The target is YwpF-like protein, with the sequence: MKTFKLVSFQLVDDQENRQSVSLTNGLIINKEDGENNWILEAVIDKKWYDEFHVLLKDKQKMTVEAKITKETNDPATFIATVASITSIGENRISLLMKGVLKERRLHYAEMLLEDLINQGLSGQDLLQQFKLQLRNRPIKSTSKK

The starting design is a 63-residue minibinder: SDEEEDRLEVPLVAAHRRGDDREIGRAIERLGRFYRRRGDYPRARRYFRQALEAYERYERARQ

Modelled complex:
Amino acid sequence: MKTFKLVSFQLVDDQENRQSVSLTNGLIINKEDGENNWILEAVIDKKWYDEFHVLLKDKQKMTVEAKITKETNDPATFIATVASITSIGENRISLLMKGVLKERRLHYAEMLLEDLINQGLSGQDLLQQFKLQLRNRPIKSTSKK
Amino acid sequence: SDEEEDRLEVPLVAAHRRGDDREIGRAIERLGRFYRRRGDYPRARRYFRQALEAYERYERARQ
């Protein structure tokens, strides 16, 4: 297994709204089990208990955008569920999430191509612009360091 | 089954947070045995190899 610091994360809802969750400490584990299974652990304020407890009970999948190792790194996107919530001390909980790292490279490439076609690009201009923008694409959720 | 795996992962996370290679090895070995009981032999072998690597790190650090 390989471990990394979880620096920050956001929950992304079905409408692409982002909710930041402040954490004191965080850990990410790549289980390296051939199944793309990851564990995310965050020590957060106890005020979050009810919100994550509902997600735990419903076994609801969440989209988690996480910054790994450094705040300046591009976020990685996980599709995750809450695995456990453990009280620590008086005011904190350990939130344990498990999920898979989402690969977005193919989806981004398809969306980029459609967008360029809709702009009226064709032929070599389309190819050149596609290569340029794909190489320079904003790093959003599939990168990790 | 999912609940049993989740319970095995709590001590795994704790061991990783402490950097305790001996306990990391023990926690991963338990995961390997869990998947072996389920007949997932490829995943069990991956976990047993990782547990061995953790035990080897522990032994090297003692020299």

All structures and binding effects described here are predicted by computation, and none has been measured at the bench.

The first mutant carries R46E, in helix 3 of the binder. R46 lies against the target's loop residues D33 and G34 and hydrogen bonds to the backbone of D33. The change is predicted to be harmful, so the starting design remains the parent. The model finds no reliable placement for the mutant, plausibly because the new negative charge is repelled by D33.

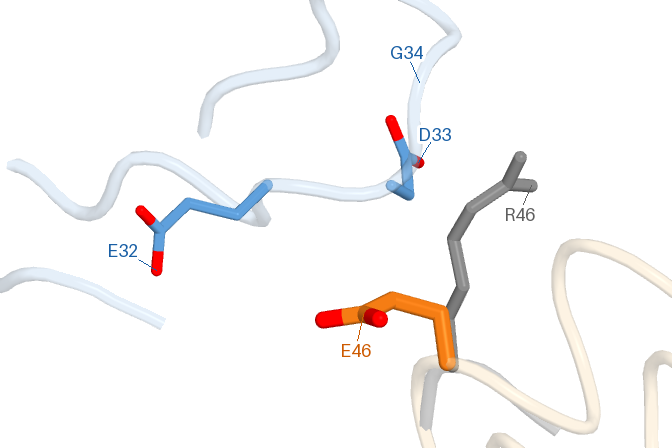
R46E is shown beside target E32, D33 and G34, with the old side chain in gray, the new one in orange and the target's residues in blue. Each close-up shows one of several predicted models, with close polar atoms joined by dashes; the text follows the consensus of the predictions, so the two can differ.

D6E and Y47Q come together. In helix 1, D6 touches target A83 and forms a salt bridge with K98. In helix 3, Y47 rests against target M1, K31 and D33, hydrogen bonding to the latter two. By the model, this mutant is far less likely to bind, and it has no dependable pose. Losing the broad aromatic ring may be responsible, though the longer acid at position 6 could contribute.

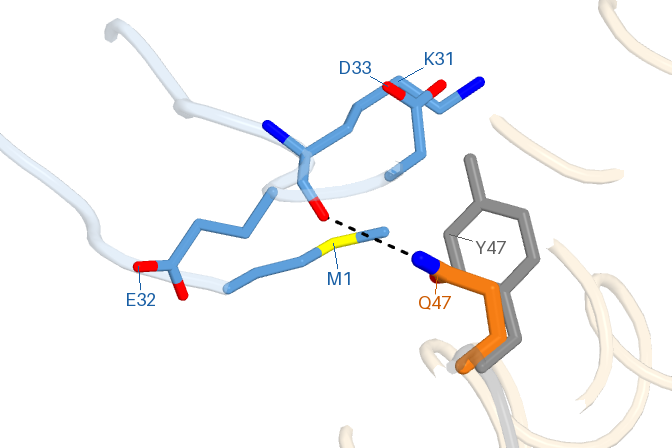
Y47Q with target M1, K31, E32 and D33.

L31I alters a helix 2 leucine that only grazes target M1. The change is predicted to be very harmful. No trustworthy complex emerges, so contacts cannot explain it. Isoleucine branches next to the backbone and may fit the binder's helical packing less well.

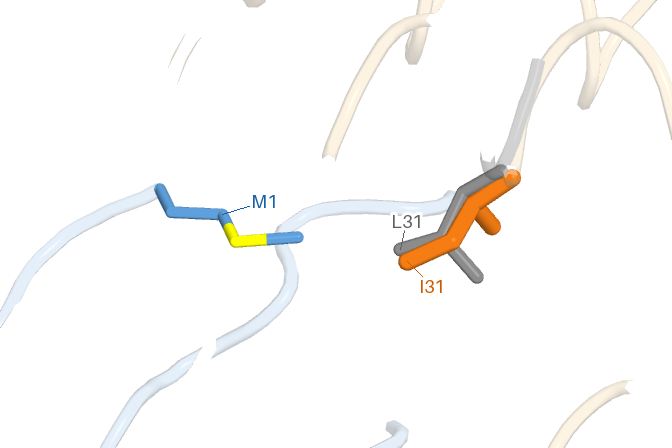
L31I near target M1.

The next mutant combines D6Y, R17A and Y47F. D6 pairs with target K98, R17 in helix 1 pairs with target E41, and Y47 hydrogen bonds to target K31 and D33. Binding becomes far less likely, by the model, which cannot place the binder with confidence. Each change removes a group needed for those polar contacts, so any or all could be at fault.

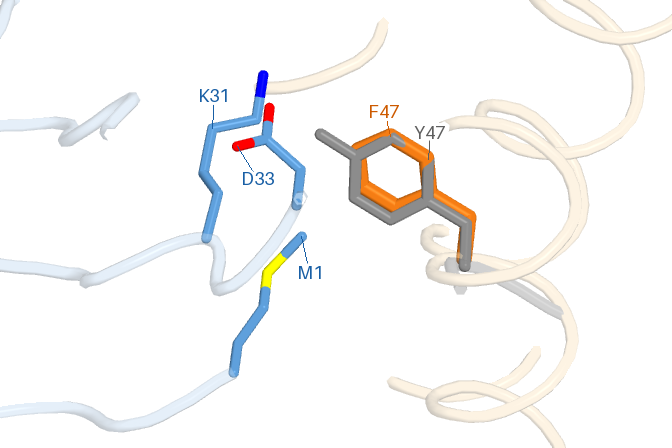
Y47F, with the mutant laid onto the parent's pose, beside target M1, K31 and D33.

D6N and H16F both fall in helix 1, where D6 meets target A83 and K98, and H16 sits against target M1, T3 and I29. The pair is predicted to be very helpful, and this mutant becomes the parent. N6 stays against A83 and exchanges the salt bridge for hydrogen bonds to K98 and the A83 backbone. F16 keeps the histidine's neighbors, and its nonpolar ring probably suits that largely hydrophobic patch better. The gain cannot be assigned to either change alone.

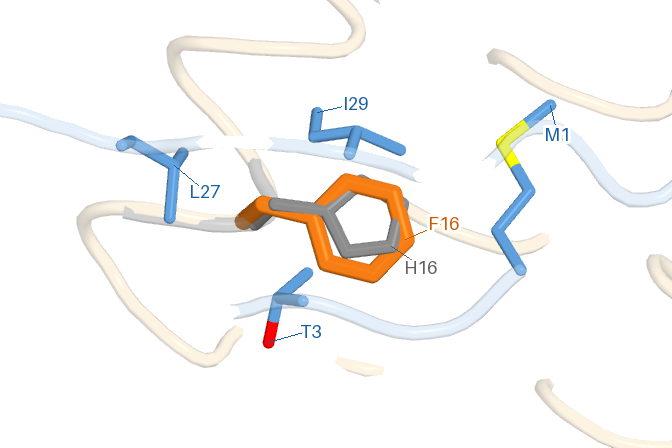
H16F among target M1, T3, L27 and I29.

R22L replaces a helix 2 arginine that has no lasting contact with the target. The model makes this mutant far less likely to bind than the new parent. L22 makes no lasting contact either, so the interface offers no explanation.

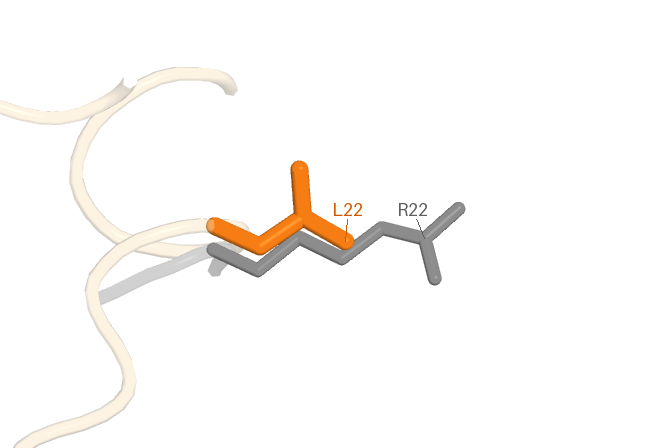
R22L, with no target residue close enough to draw.

R17A now appears alone. In the parent, R17 lies along target L27 and forms a salt bridge with E41. Shortening it is predicted to be very harmful. A17 hardly reaches L27, binder R46 leaves target G34, and binder Y47 leaves target K31, although binder R43 gains a salt bridge to target E35. Arginine's length and positive charge both seem to suit these target strands, and may help seat the rest of the binder.

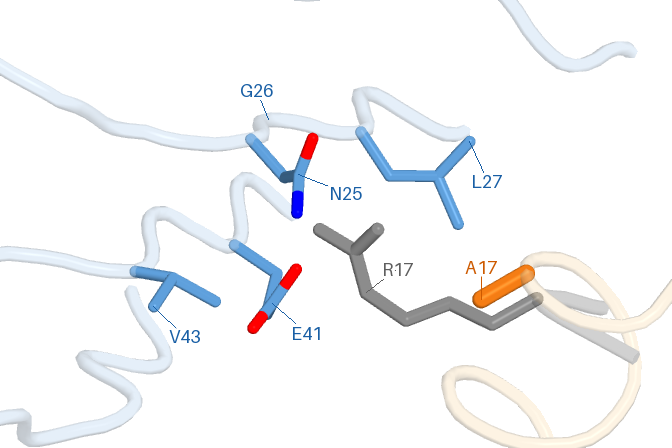
R17A facing target N25, G26, L27, E41 and V43.

L52R changes a helix 3 leucine that does not engage the target. By the model, the mutant is more likely to bind, and it takes over as parent. R52 also has no persistent target contact. It might help through the binder's own structure or overall charge, but the contacts do not show how.

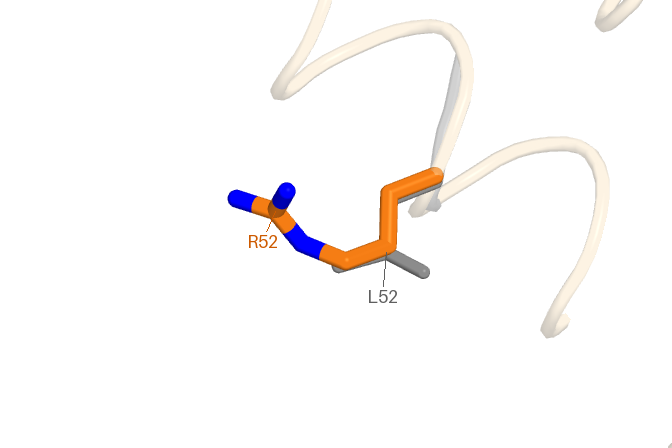
L52R, with no target residue near enough to show.

L12I is paired with Q50F. L12 in helix 1 and Q50 in helix 3 both touch target M1, and Q50 also hydrogen bonds to the target backbone at M1, K31 and E32. Together the changes are predicted to be very harmful. I12 still touches M1, while F50 leans on M1 and E32 without the hydrogen bonds. Binder N6 loses its bond to the target's A83 backbone, and binder R43 and R46 lose some loop contact. A bulky ring may disturb the seating, though a branched residue at position 12 could too.

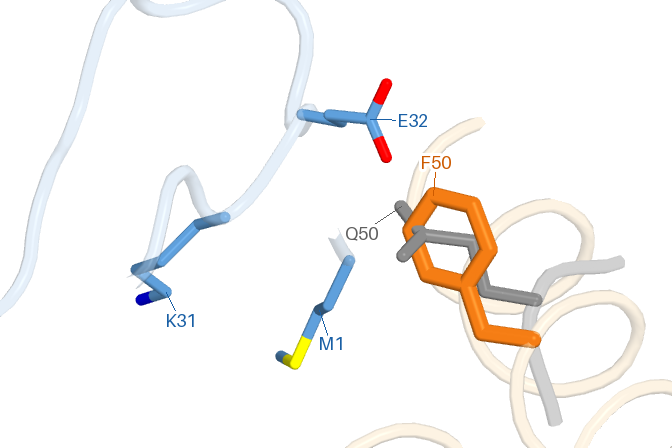
Q50F beside target M1, K31 and E32.

E5Q and L31M follow. E5 in helix 1 forms salt bridges with target K31 and K98, while binder L31 just brushes target M1 and K31. This mutant is less likely to bind, by the model. M31 makes fuller contact with both neighbors, but Q5 scarcely reaches the lysines. Binder E9 also loses its salt bridge to target K98, and binder Y47 loses target K31. The weaker charge pairing probably outweighs the added packing.

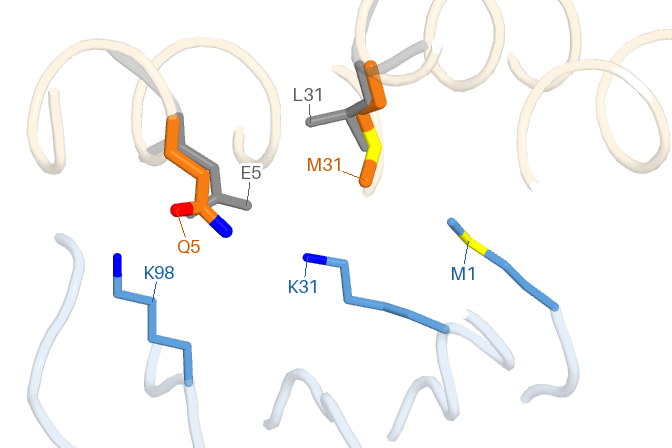
E5Q and L31M with target M1, K31 and K98.

Another mutant brings L8I, E9D and F34L. E9 in helix 1 pairs with target K31 and K98 and touches I39, whereas L8 in helix 1 and F34 in helix 2 have no consistent target contact. The set is predicted to be helpful, and all three changes pass into the parent. D9 keeps both salt bridges and the I39 contact and now also rests against K98. Binder V13 gains target I39, while E5 loses its salt bridge to target K98 and Y47 its hydrogen bond to target K31. The shorter acid may let helix 1 sit closer, although the other changes could share the credit.

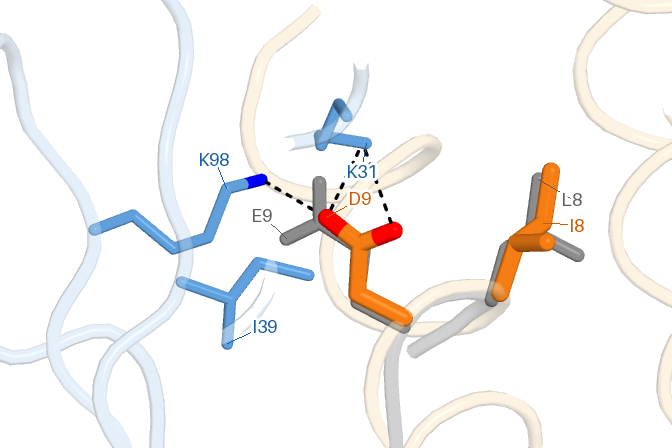
E9D and L8I with target K31, I39 and K98.

R17A, I28V and Q50F are tried together. R17 contacts target L27 and E41, I28 in helix 2 touches target M1, and Q50 bonds to the target backbone. By the model, binding is far less likely. The binder shifts to another surface, with F50 against target I117 and L126, and A17 and V28 just reaching target K131 and L113, respectively. Weakening contacts on all three helices probably leaves too little to hold the original site.

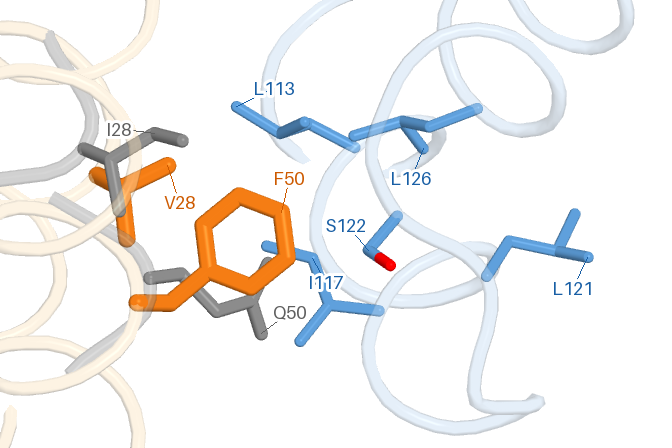
Q50F and I28V, with the old binder laid onto the new pose, near target L113, I117, L121, S122 and L126.

R22L returns, accompanied by E29R in helix 2 and E56R in helix 3. None of the old residues has a stable target contact. The combination is predicted to be harmless, with no clear gain, so the parent stays. The new residues do not engage the target either. Since R22L alone did badly in an earlier parent, the added arginines or the intervening changes may compensate for it.

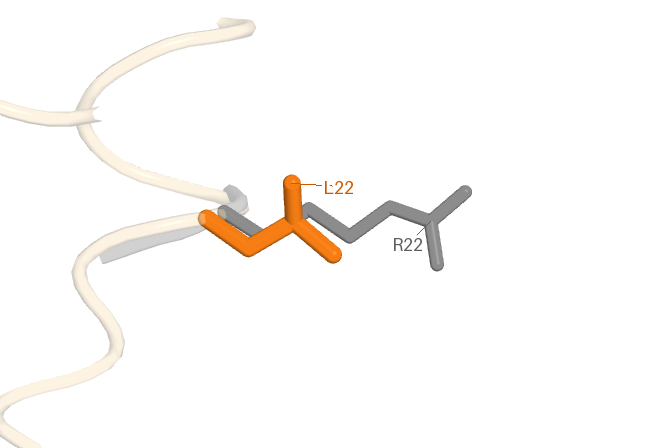
R22L, with no target residue within drawing range.

L12I comes with Y47K. L12 touches target M1, and Y47 covers target M1, K31 and D33 while hydrogen bonding to D33. This pair is predicted to be very harmful. I12 retains M1, but K47 makes only a hydrogen bond to the K31 backbone. Binder V13, R46 and Q50 also lose packing against the target. A flexible lysine seems a poor substitute for the ring, though L12I may add to the damage.

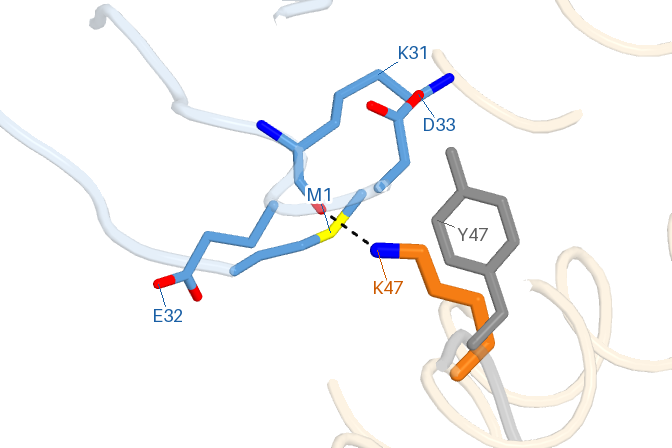
Y47K next to target M1, K31, E32 and D33.

N6Q, Y47Q and Q50F alter the asparagine that bonds to target K98, the tyrosine that bonds to target D33, and the glutamine that bonds to the target backbone. The model rates this mutant far less likely to bind. Q6 touches target A83 but misses K98, Q47 only skims the target, and F50 lies against target M1 and E32. Binder D9 also loses its salt bridge to K98. The cost probably comes from loosening the strand and loop contacts at once.

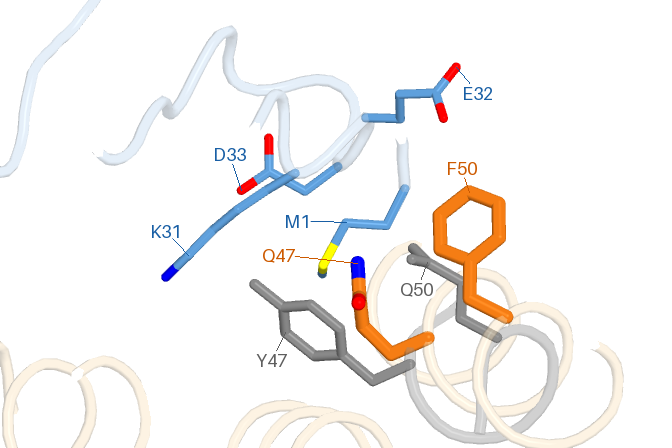
Q50F and Y47Q with target M1, K31, E32 and D33.

N6D, F16H and R52L restore three starting residues. N6 contacts target A83 and K98, F16 sits on target M1, T3 and I29, and R52 has no regular partner on the target. The reversal is predicted to be very harmful. D6 regains the K98 salt bridge but lacks the A83 contact, H16 keeps the same neighbors, and L52 stays out of the interface. This agrees with the earlier gains, and suggests that an extra salt bridge need not make a better design.

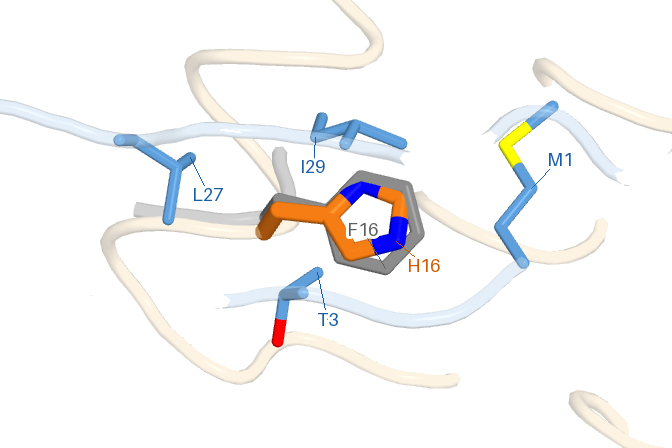
F16H among target M1, T3, L27 and I29.

R38A in helix 2 and Y58W in helix 3 change residues without sustained target contacts. The mutant is far less likely to bind, by the model. Neither new residue engages the target, yet the pose moves, with binder V13 losing target I39 and binder R17 losing target L27 and E41. An indirect effect on the helical bundle is one possible cause.

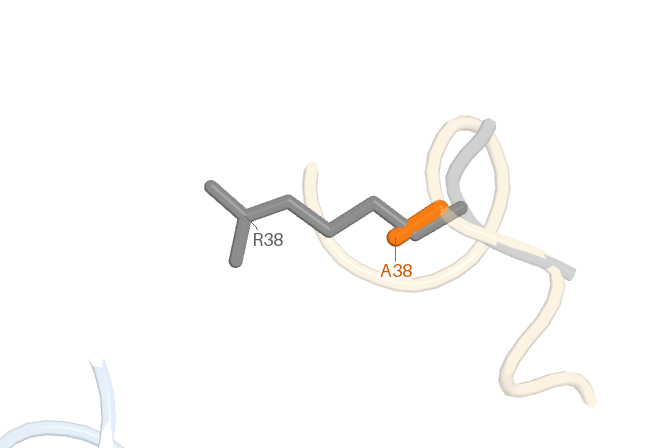
R38A, with the old binder laid onto the new pose and no target residue close enough to draw.

Q50A trims the glutamine that touches target M1 and bonds to the backbone of M1, K31 and E32. The change is predicted to be harmless, leaving binding about as likely, and the parent is kept. A50 has only a glancing contact with M1, so those hydrogen bonds appear dispensable. The Q50F mutants therefore more probably suffer from the ring's bulk or from their accompanying changes.

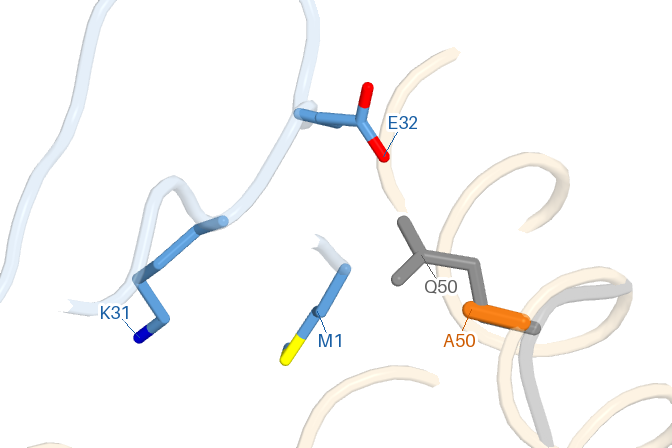
Q50A beside target M1, K31 and E32.

N6F is combined with Y47K. N6 meets target A83 and K98, and Y47 meets target M1, K31 and D33. These changes are predicted to be very harmful. F6 spreads over target A83, S84 and L96 but cannot hydrogen bond to K98, while K47 touches M1 and bonds to the K31 backbone. Binder R43 loses its salt bridge to D33, and binder R46 no longer rests on that residue. The added hydrophobic contact apparently cannot make up for the weaker hold on K98 and the loop.

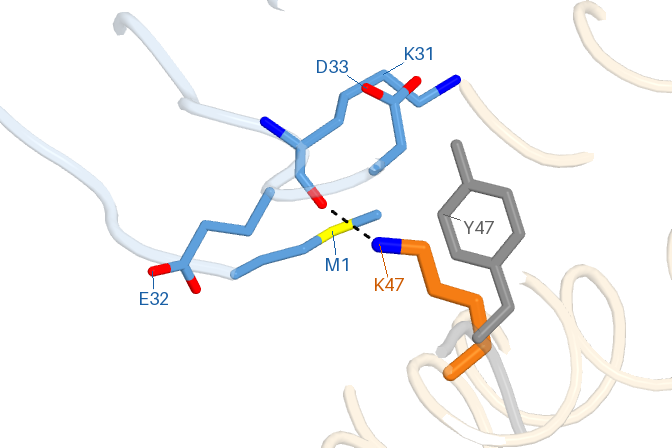
Y47K with target M1, K31, E32 and D33.

The best design overall carries D6N, L8I, E9D, H16F, F34L and L52R. By the model, it is far more likely to bind than the starting design, and its interface is predicted with confidence. Its sequence is: SDEEENRIDVPLVAAFRRGDDREIGRAIERLGRLYRRRGDYPRARRYFRQAREAYERYERARQ

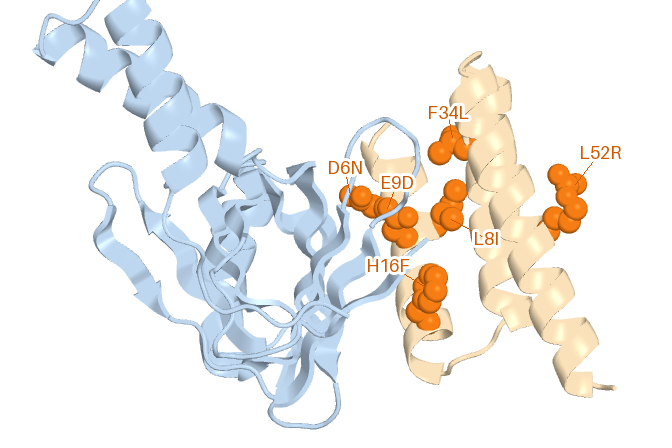
The whole final complex, with the target in pale blue, the binder in pale orange and the side chains that differ from the start as orange spheres.

Along the target's strands, the predictions favor acids at binder positions 5 and 9 facing target K31, with D9 also reaching K98. They favor a short, neutral hydrogen-bonding residue, N6, beside target A83 and K98, and a nonpolar ring, F16, on target M1, T3 and I29. These preferences all come from combined changes. R17, tested alone, supports a long, positive side chain across target L27 and E41. Binder V13 adds hydrophobic contact with target I39 and L96, as binder L12 and I28 do with target M1.

At the target's K31 to E35 loop, the predictions favor keeping binder R43 and R46 near the acidic D33, along with the aromatic, hydrogen-bonding Y47. Every mutant that replaces Y47 fares much worse, although each carries other changes. Position 50 accepts glutamine or alanine, while phenylalanine appears only in poor mutants. The predictions argue against an acid at 46, alanine at 17 and isoleucine at 31, and against assuming that a binder residue outside the interface is free to change.